# Fitting a nanobody to an archaeal peptidase A2 domain-containing protein

One leucine stands out on this target, a peptidase A2 domain-containing protein from Archaea. It sits on a strand, and side chains from every CDR loop of the starting nanobody gather around it.

Target sequence: MTIKIPIEITEEKRCVVNTLIASPFIPKGLPIQFTIDTGSPTTMISEYEAKNTLSIDISKLKRNPKSIGGFGEGTTGAYTLPNICLCLVKEDGGLFQQTFDQILIIEKSKRLDKKKGGKIRKYMIPNVIGVDFFLLSGLKMFIDFKNKIAYFEK

Starting nanobody: QVQLQESGGGLVQAGGSLRVSCAASGRTSDNIYFAWFRQAPGKEREFLAAMFWTGVTFYGDSVRGRFTISRDYAKNSVDLQLDGLRPEDTAVYYCAAMEIEVSSPGDRVFDYWGQGTQVTVSS

A model of the two together, with the target as the first chain:
Amino acid sequence: MTIKIPIEITEEKRCVVNTLIASPFIPKGLPIQFTIDTGSPTTMISEYEAKNTLSIDISKLKRNPKSIGGFGEGTTGAYTLPNICLCLVKEDGGLFQQTFDQILIIEKSKRLDKKKGGKIRKYMIPNVIGVDFFLLSGLKMFIDFKNKIAYFEK
Amino acid sequence: QVQLQESGGGLVQAGGSLRVSCAASGRTSDNIYFAWFRQAPGKEREFLAAMFWTGVTFYGDSVRGRFTISRDYAKNSVDLQLDGLRPEDTAVYYCAAMEIEVSSPGDRVFDYWGQGTQVTVSS
């Protein structure tokens, strides 16, 4: 094995990886955490994270021509973030870089929360590394929840 | 081209502290990634800490909580503060750097290495 990238298993039993993301819209790069979700075909970032953590001006991005569903209640729109690079720190201190021609920024869904007296509640969608990452990178994943050990390997 | 020179090594008693510095000179890139390593005689090189050009840090498991990486912009150096030193921390400490091109996928290797600085911890 020449590549081994640690994955953190959180107390909520989520597999997460801390990355640095760069693109023409984030030229110096910024830190961002992803949840690994092999049930998602695509890698995506929440609109909240894009605006507030990455300071991306969504108005300058192209809207995805196909609406994205399945996040929270209701239909979720999306934007396309082009030419991104994720930098992952290997166990040995080196870097593994993965580029994407594009990833999605998932627009927040506004839904009334009936349990809260009809107030509009903003739904937070996690940042997700999906199956496209594995296909592009060729990385495999090992997870041992009992011993709290997880990593990407190649 | 970047040149790296470590300094600040020496002899210190167990439980003590030491600060090693990695001075960088030559052409500098906005996207440079720094890391510290150590190597004791007869052992493989061990990753200690790294810093992205943004200031984001990452630590190896064996030194988490004891060592701190920081950047001194005035000196153009990346420093490693070594606290709670133990005899098993005795090693040559190396810094390394990598210029990052965000359009280049794949496994990256360090482009530049320093000559190392000896740290010796007496019991």
């Amino acid at each position: 094995m020449t590549i081994k990238i640690p994955i953190e298993i959180t107390e909520e039993k989520r597999c997460v990886v801390n990355t640095l993301i760069a693109s023409p819209f984030i030229p110096k790069g910024l830190p961002i955490q992803f949840t690994i979700d092999t049930g998602s075909p695509t890698t995506m970032i929440s609109e909240y994270e894009a605006k507030n953590t990455l300071s991306i001006d969504i108005s300058k991005l192209k809207r995805n021509p196909k609406s994205i569903g399945g996040f929270g209640e209701g239909t979720t729109g999306a934007y396309t973030l082009p030419n991104i690079c994720l930098c992952l720190v290997k166990e040995d201190g080196g870097l593994f870089q993965q580029t994407f021609d594009q990833i999605l920024i998932i627009e927040k869904s506004k839904r009334l929360d009936k349990k809260k007296g009809g107030k509009i509640r903003k739904y937070m969608i996690p940042n997700v590394i999906g199956v496209d990452f594995f296909l592009l990178s060729g990385l495999k994943m090992f997870i041992d929840f009992k011993n709290k050990i997880a990593y990407f390997e190649k | 081209q970047v040149q790296l020179q470590e300094s600040g090594g020496g002899l210190v008693q167990a439980g003590g502290s030491l600060r090693v510095s990695c001075a960088a000179s030559g052409r500098t890139s906005d996207n440079i990634y720094f890391a510290w390593f150590r190597q004791a005689p007869g052992k493989e090189r061990e990753f200690l800490a790294a810093m992205f050009w943004t200031g984001v840090t990452f630590y190896g498991d064996s030194v988490r909580g004891r060592f701190t990486i920081s950047r001194d912009y005035a000196k153009n150096s990346v420093d490693l503060q070594l606290d709670g030193l133990r005899p098993e921390d005795t090693a040559v400490y190396y810094c390394a750097a990598m210029e990052i091109e965000v359009s280049s996928p794949g496994d990256r290797v360090f482009d530049y290495w320093g000559q190392g600085t000896q740290v010796t911890v007496s019991s």

The structures and the changes in binding described here are all predictions, not measurements. Numbering is sequential along each chain and follows no antibody scheme. Every substitution is in the binder, and each step is compared with the reference, the best design up to that point.

## The aromatic side chains around target V89 and L95

Step 1 substitutes Y to P at position 33, F to P at position 58 and F to I at position 110. It underperforms badly in silico. In the reference, binder Y33 in CDR1 lies against target L95 and hydrogen-bonds to the G93 backbone, F58 in CDR2 covers target V89, and F110 in CDR3 rests on target G93 and G94. The variant cannot be placed reliably, so its contacts are unknown. Lost rings and proline-strained backbone are both plausible causes.

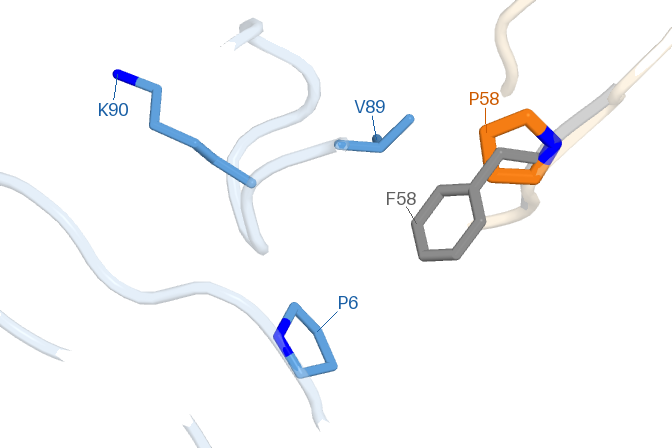
F to P at position 58, overlaid on the reference pose, with the old side chain gray, the new one orange and target P6, V89 and K90 blue. In every panel, a dashed line is a polar contact in that particular model; the text follows the consensus of the predictions, so the two can differ.

Step 2 makes F to N at position 52, F to D at position 58 and S to E at position 104. The modelled interaction gets much weaker. Binder F52 in CDR2 spans target L20, C87, V89 and L95, while asparagine reaches only L20. Binder D58 just grazes target V89, and W53 loses its hydrogen bond to the target K28 backbone. Position 104 keeps its backbone hydrogen bond to target Q97. Small polar groups probably cover this hydrophobic patch poorly.

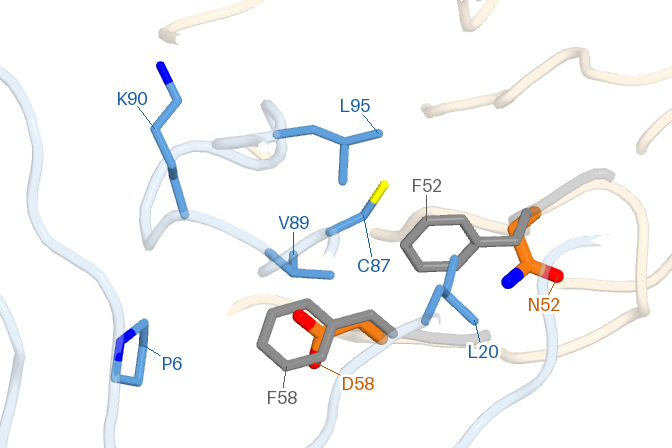
F to N at position 52 and F to D at position 58, with target L20, C87, V89 and L95.

## CDR3 and CDR2 along the target strands

Step 3 is V to L at position 102, and the predicted effect is positive. Both versions of this CDR3 residue sit against target A22 and C85, so the longer leucine presumably fills the same nonpolar spot more snugly. This becomes the reference.

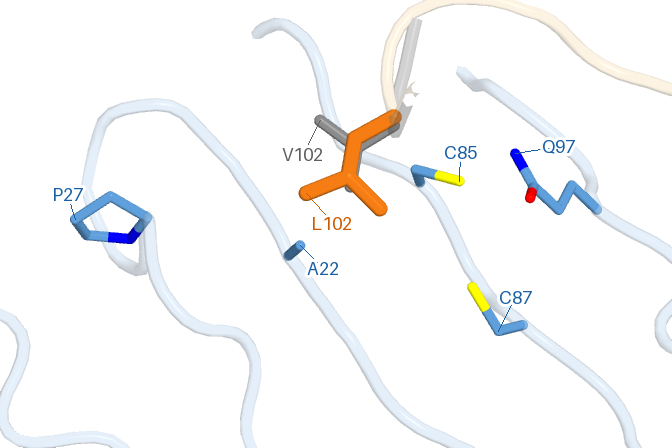
V to L at position 102, near target A22 and C85.

Step 4 combines Y to W at position 33, V to W at position 56 and F to I at position 58. The set is predicted to be harmless but no help, and the reference stays. Binder W33 keeps the tyrosine's contacts and adds target V89, which I58 also touches. Binder W56 extends beyond target P31 to N18, T19, L20 and V89. However, binder F52 leaves target C87, V89 and L95 for G29, so gains and losses may cancel.

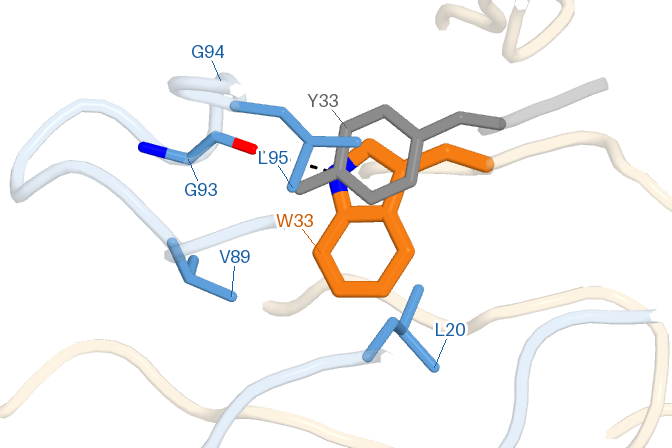
Y to W at position 33, with target V89, G93 and L95.

Step 5 tries F to W at position 52, G to S at position 106 and D to E at position 107, and underperforms in silico. Binder W52 misses target V89, while E107 still touches target I3 but lacks the aspartate's salt bridge to target K90. Binder S106 preserves the backbone pairing with target Q97. Either loss could matter, and even conservative substitutions can upset a contact's geometry.

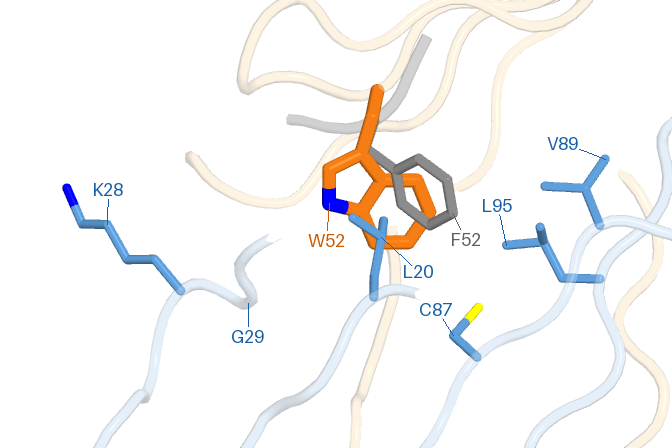
F to W at position 52, among target L20, C87, V89 and L95.

## The strand from target L95 to T99

Step 6 brings F to Y at position 58, P to E at position 105 and R to Y at position 108. The modelled interaction gets stronger, and all three carry forward. Where binder P105 simply leans on target T99, glutamate hydrogen-bonds to target Q98 and T99. Binder Y108 gives up arginine's hydrogen bond to target Q97, but still lies over L95 and Q97 and pairs with the L95 backbone. Binder Y58 stays on target V89 and leaves N18. The new polar bonds may explain the gain, though no substitution is tested alone.

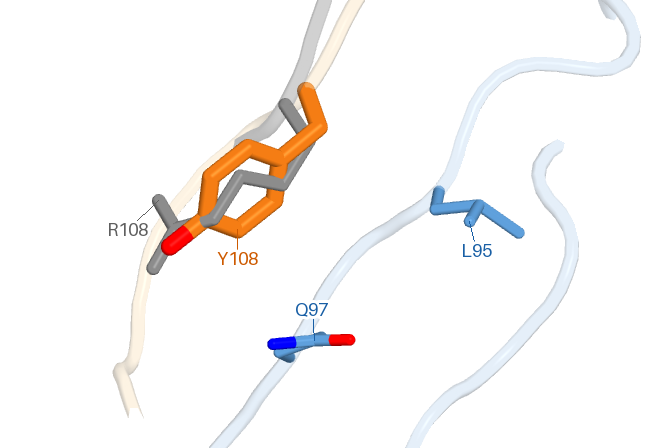
R to Y at position 108, beside target L95 and Q97.

Step 7, S to E at position 104 alone, has a neutral predicted effect and is not kept. The bond to target Q97 comes from the binder backbone, which either residue can supply. This suggests that the phenylalanine replacements are the trouble in step 2.

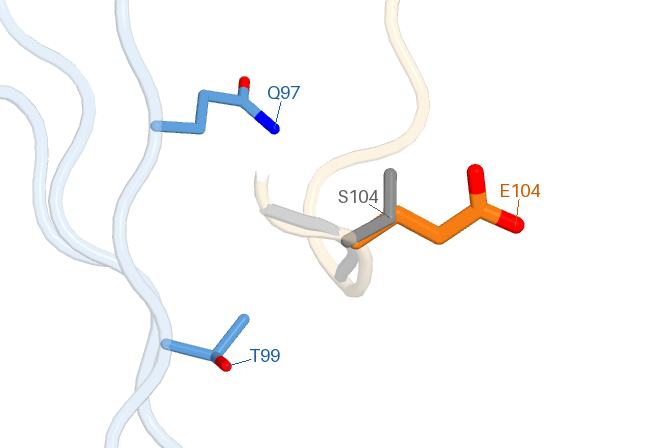
S to E at position 104, with target Q97 and T99.

Step 8 substitutes W to I at position 53, Y to L at position 58 and Y to S at position 108. The predicted effect is strongly negative. Binder I53 cannot make tryptophan's hydrogen bond to the target K28 backbone and finds no lasting partner. Binder L58 still meets target V89, while S108 keeps only its backbone bond to target L95. Three rings go at once, so the blame cannot be divided.

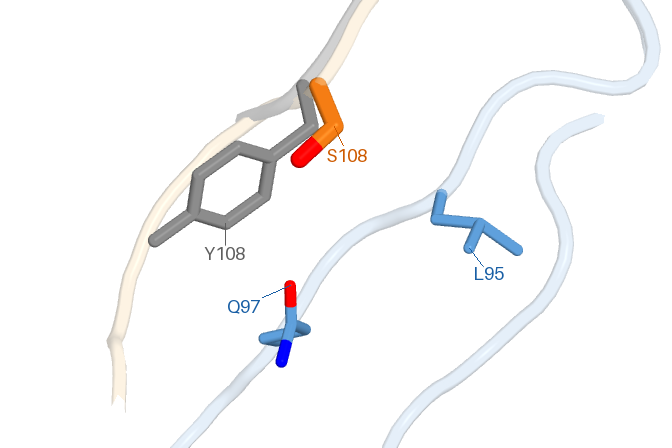
Y to S at position 108, next to target L95 and Q97.

Step 9 makes Y to F at position 33, F to M at position 52 and Y to F at position 108, which together are predicted to be harmful. Without its hydroxyl, binder F33 loses the bond to target G93. Binder M52 only skims the patch that phenylalanine covers, and F108 keeps its backbone bond to target L95 but stops packing against it. Keeping these positions hydrophobic is apparently not enough.

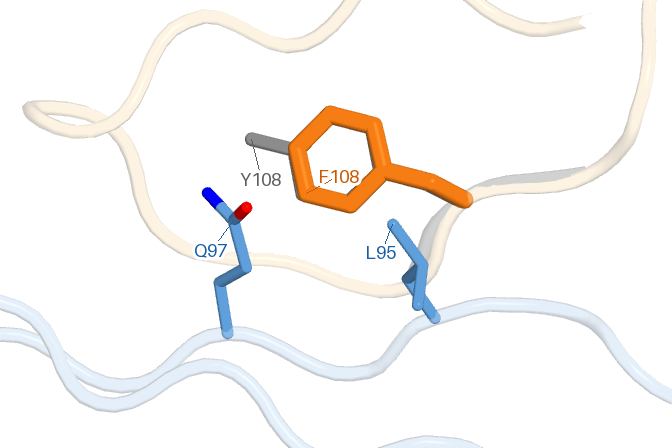
Y to F at position 108, with target L95 and Q97.

Step 10 combines M to L at position 98, I to V at position 100 and V to T at position 109. It outperforms the reference in silico and replaces it. Binder positions 98 and 100 touch target L95 both before and after, while position 109 goes from brushing target K90 to having no stable contact. These contacts do not explain the gain, though a better-settled CDR3 is one possibility.

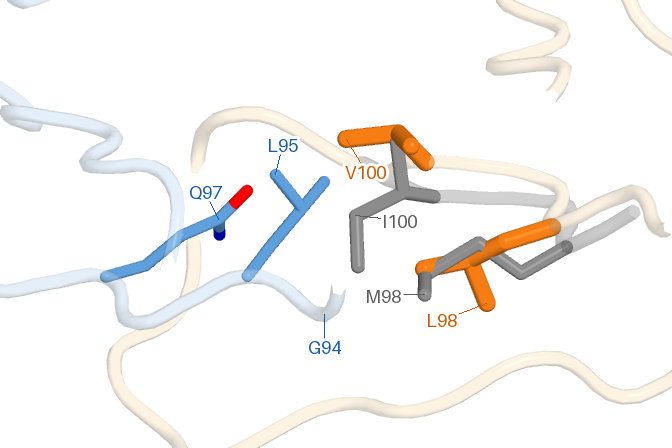
M to L at position 98 and I to V at position 100, around target G94, L95 and Q97.

With step 11, S to N at position 104, the modelled interaction is essentially unchanged, so serine stays. The backbone bond to target Q97 persists again, suggesting that this side chain matters little.

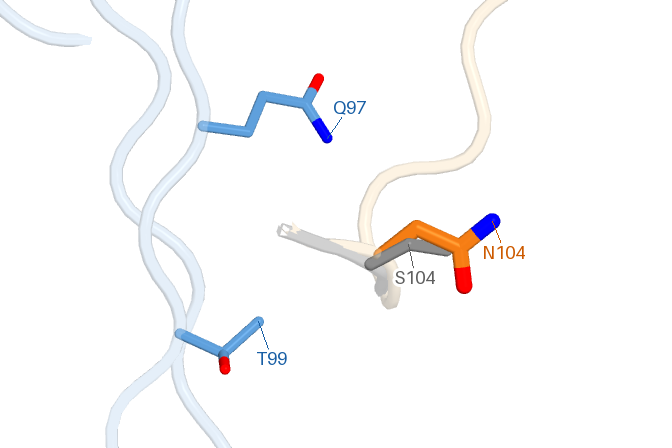
S to N at position 104, near target Q97 and T99.

## The turn at target G93 and the neighbouring strands

Step 12 is F to T at position 110, and it is predicted to be very harmful. Binder F110 lies on target G93, whereas threonine holds no steady contact. The salt bridge from binder D30 to target K28 also goes, as does the contact of binder L102 with target C87. Glycine leaves its backbone exposed, and a flat ring probably covers it in a way that short, branched threonine cannot.

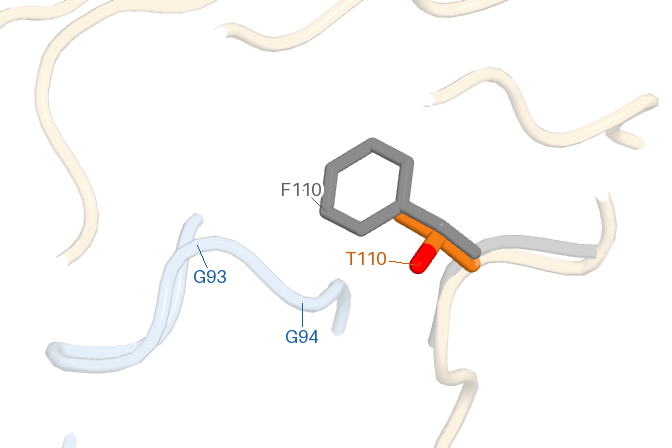
F to T at position 110, beside target G93 and G94.

Step 13, S to A at position 103, performs on par with the reference in silico and is left out. Serine only brushes target C85 and T99, and alanine only T99, so there seems little to gain or lose.

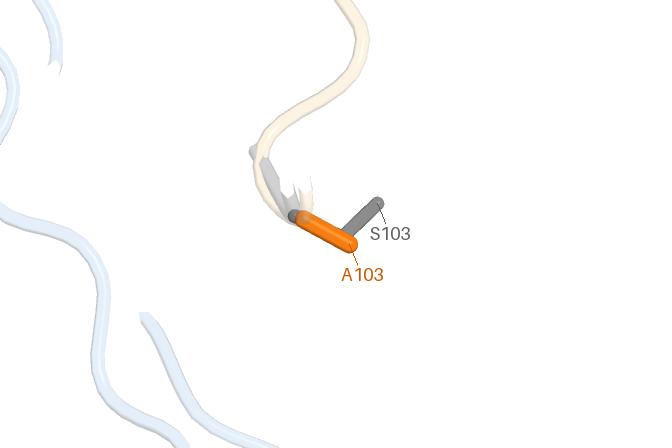
S to A at position 103, with no target residue close enough to draw.

Step 14, Y to P at position 108, is predicted to be harmless, though tyrosine is retained. Proline still touches target L95, but it has no amide hydrogen, and the backbone bond disappears along with the packing on target Q97. A new salt bridge from binder D107 to target K154, or a stiffer loop, may compensate.

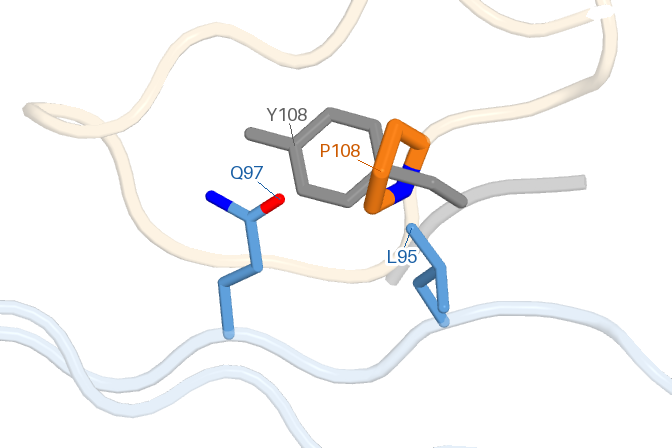
Y to P at position 108, with target L95 and Q97.

Step 15 makes Y to H at position 33, Y to M at position 58 and Y to S at position 108. The modelled interaction gets far weaker. Yet binder H33 keeps the tyrosine's contacts and M58 stays on target V89. Binder S108 loses its packing on target L95 and Q97, but keeps the backbone pairing and adds a bond to target K90. Reduced nonpolar coverage may contribute, but since proline is tolerated at 108, the contacts explain this only partly.

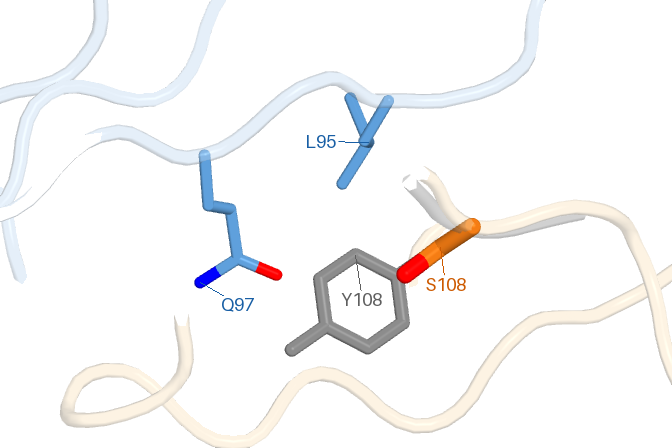
Y to S at position 108, alongside target L95 and Q97.

Step 16 substitutes Y to D at position 58, S to N at position 103 and F to K at position 110, and underperforms by a wide margin in silico. No dependable bound arrangement emerges. Charged side chains replace the rings that cover target V89 and G93, a likely cause given steps 2 and 12.

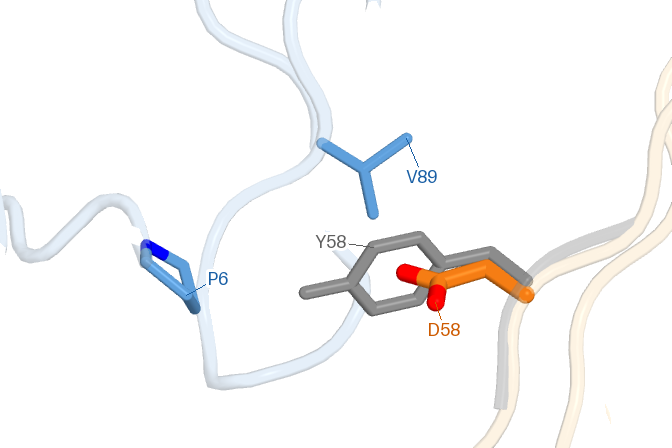
Y to D at position 58, overlaid on the reference pose near target P6 and V89.

## The whole interface

The best design is the one from step 10, which also carries the substitutions from steps 3 and 6. It far outperforms the start in silico, and its interface is modelled with confidence.

Final nanobody: QVQLQESGGGLVQAGGSLRVSCAASGRTSDNIYFAWFRQAPGKEREFLAAMFWTGVTYYGDSVRGRFTISRDYAKNSVDLQLDGLRPEDTAVYYCAALEVELSSEGDYTFDYWGQGTQVTVSS

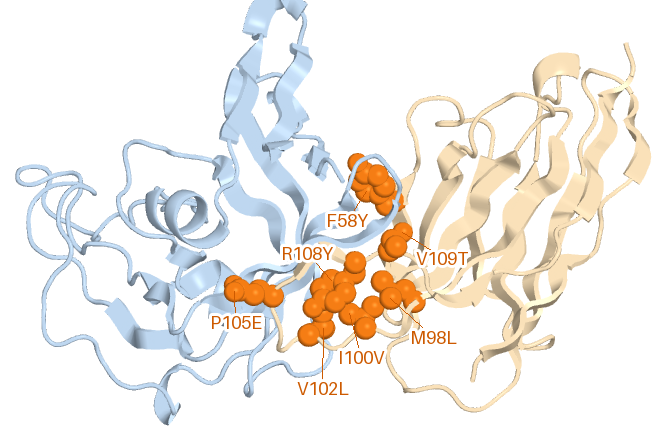
The final complex, with the target pale blue, the binder pale orange and side chains that differ from the start as orange spheres.

The predictions favor a binder that surrounds target L95 and covers the nonpolar surface beside it. The clearest single case is binder F110 over target G93. Grouped substitutions also support F52 across the hydrophobic patch, a hydrogen-bonding ring at 33, W53 at the target K28 backbone and an aromatic residue at 58.

In CDR3, they favor leucine at 102 and, as sets, L98 with V100 and T109, and E105 with Y108 and CDR2's Y58. Binder D107 seems worth keeping for its salt bridge to target K90, while positions 103 and 104 tolerate the single substitutions tried. The changes to avoid, as modelled, are polar or charged replacements for the rings at 52, 58 and 110, and removing several interface rings at once.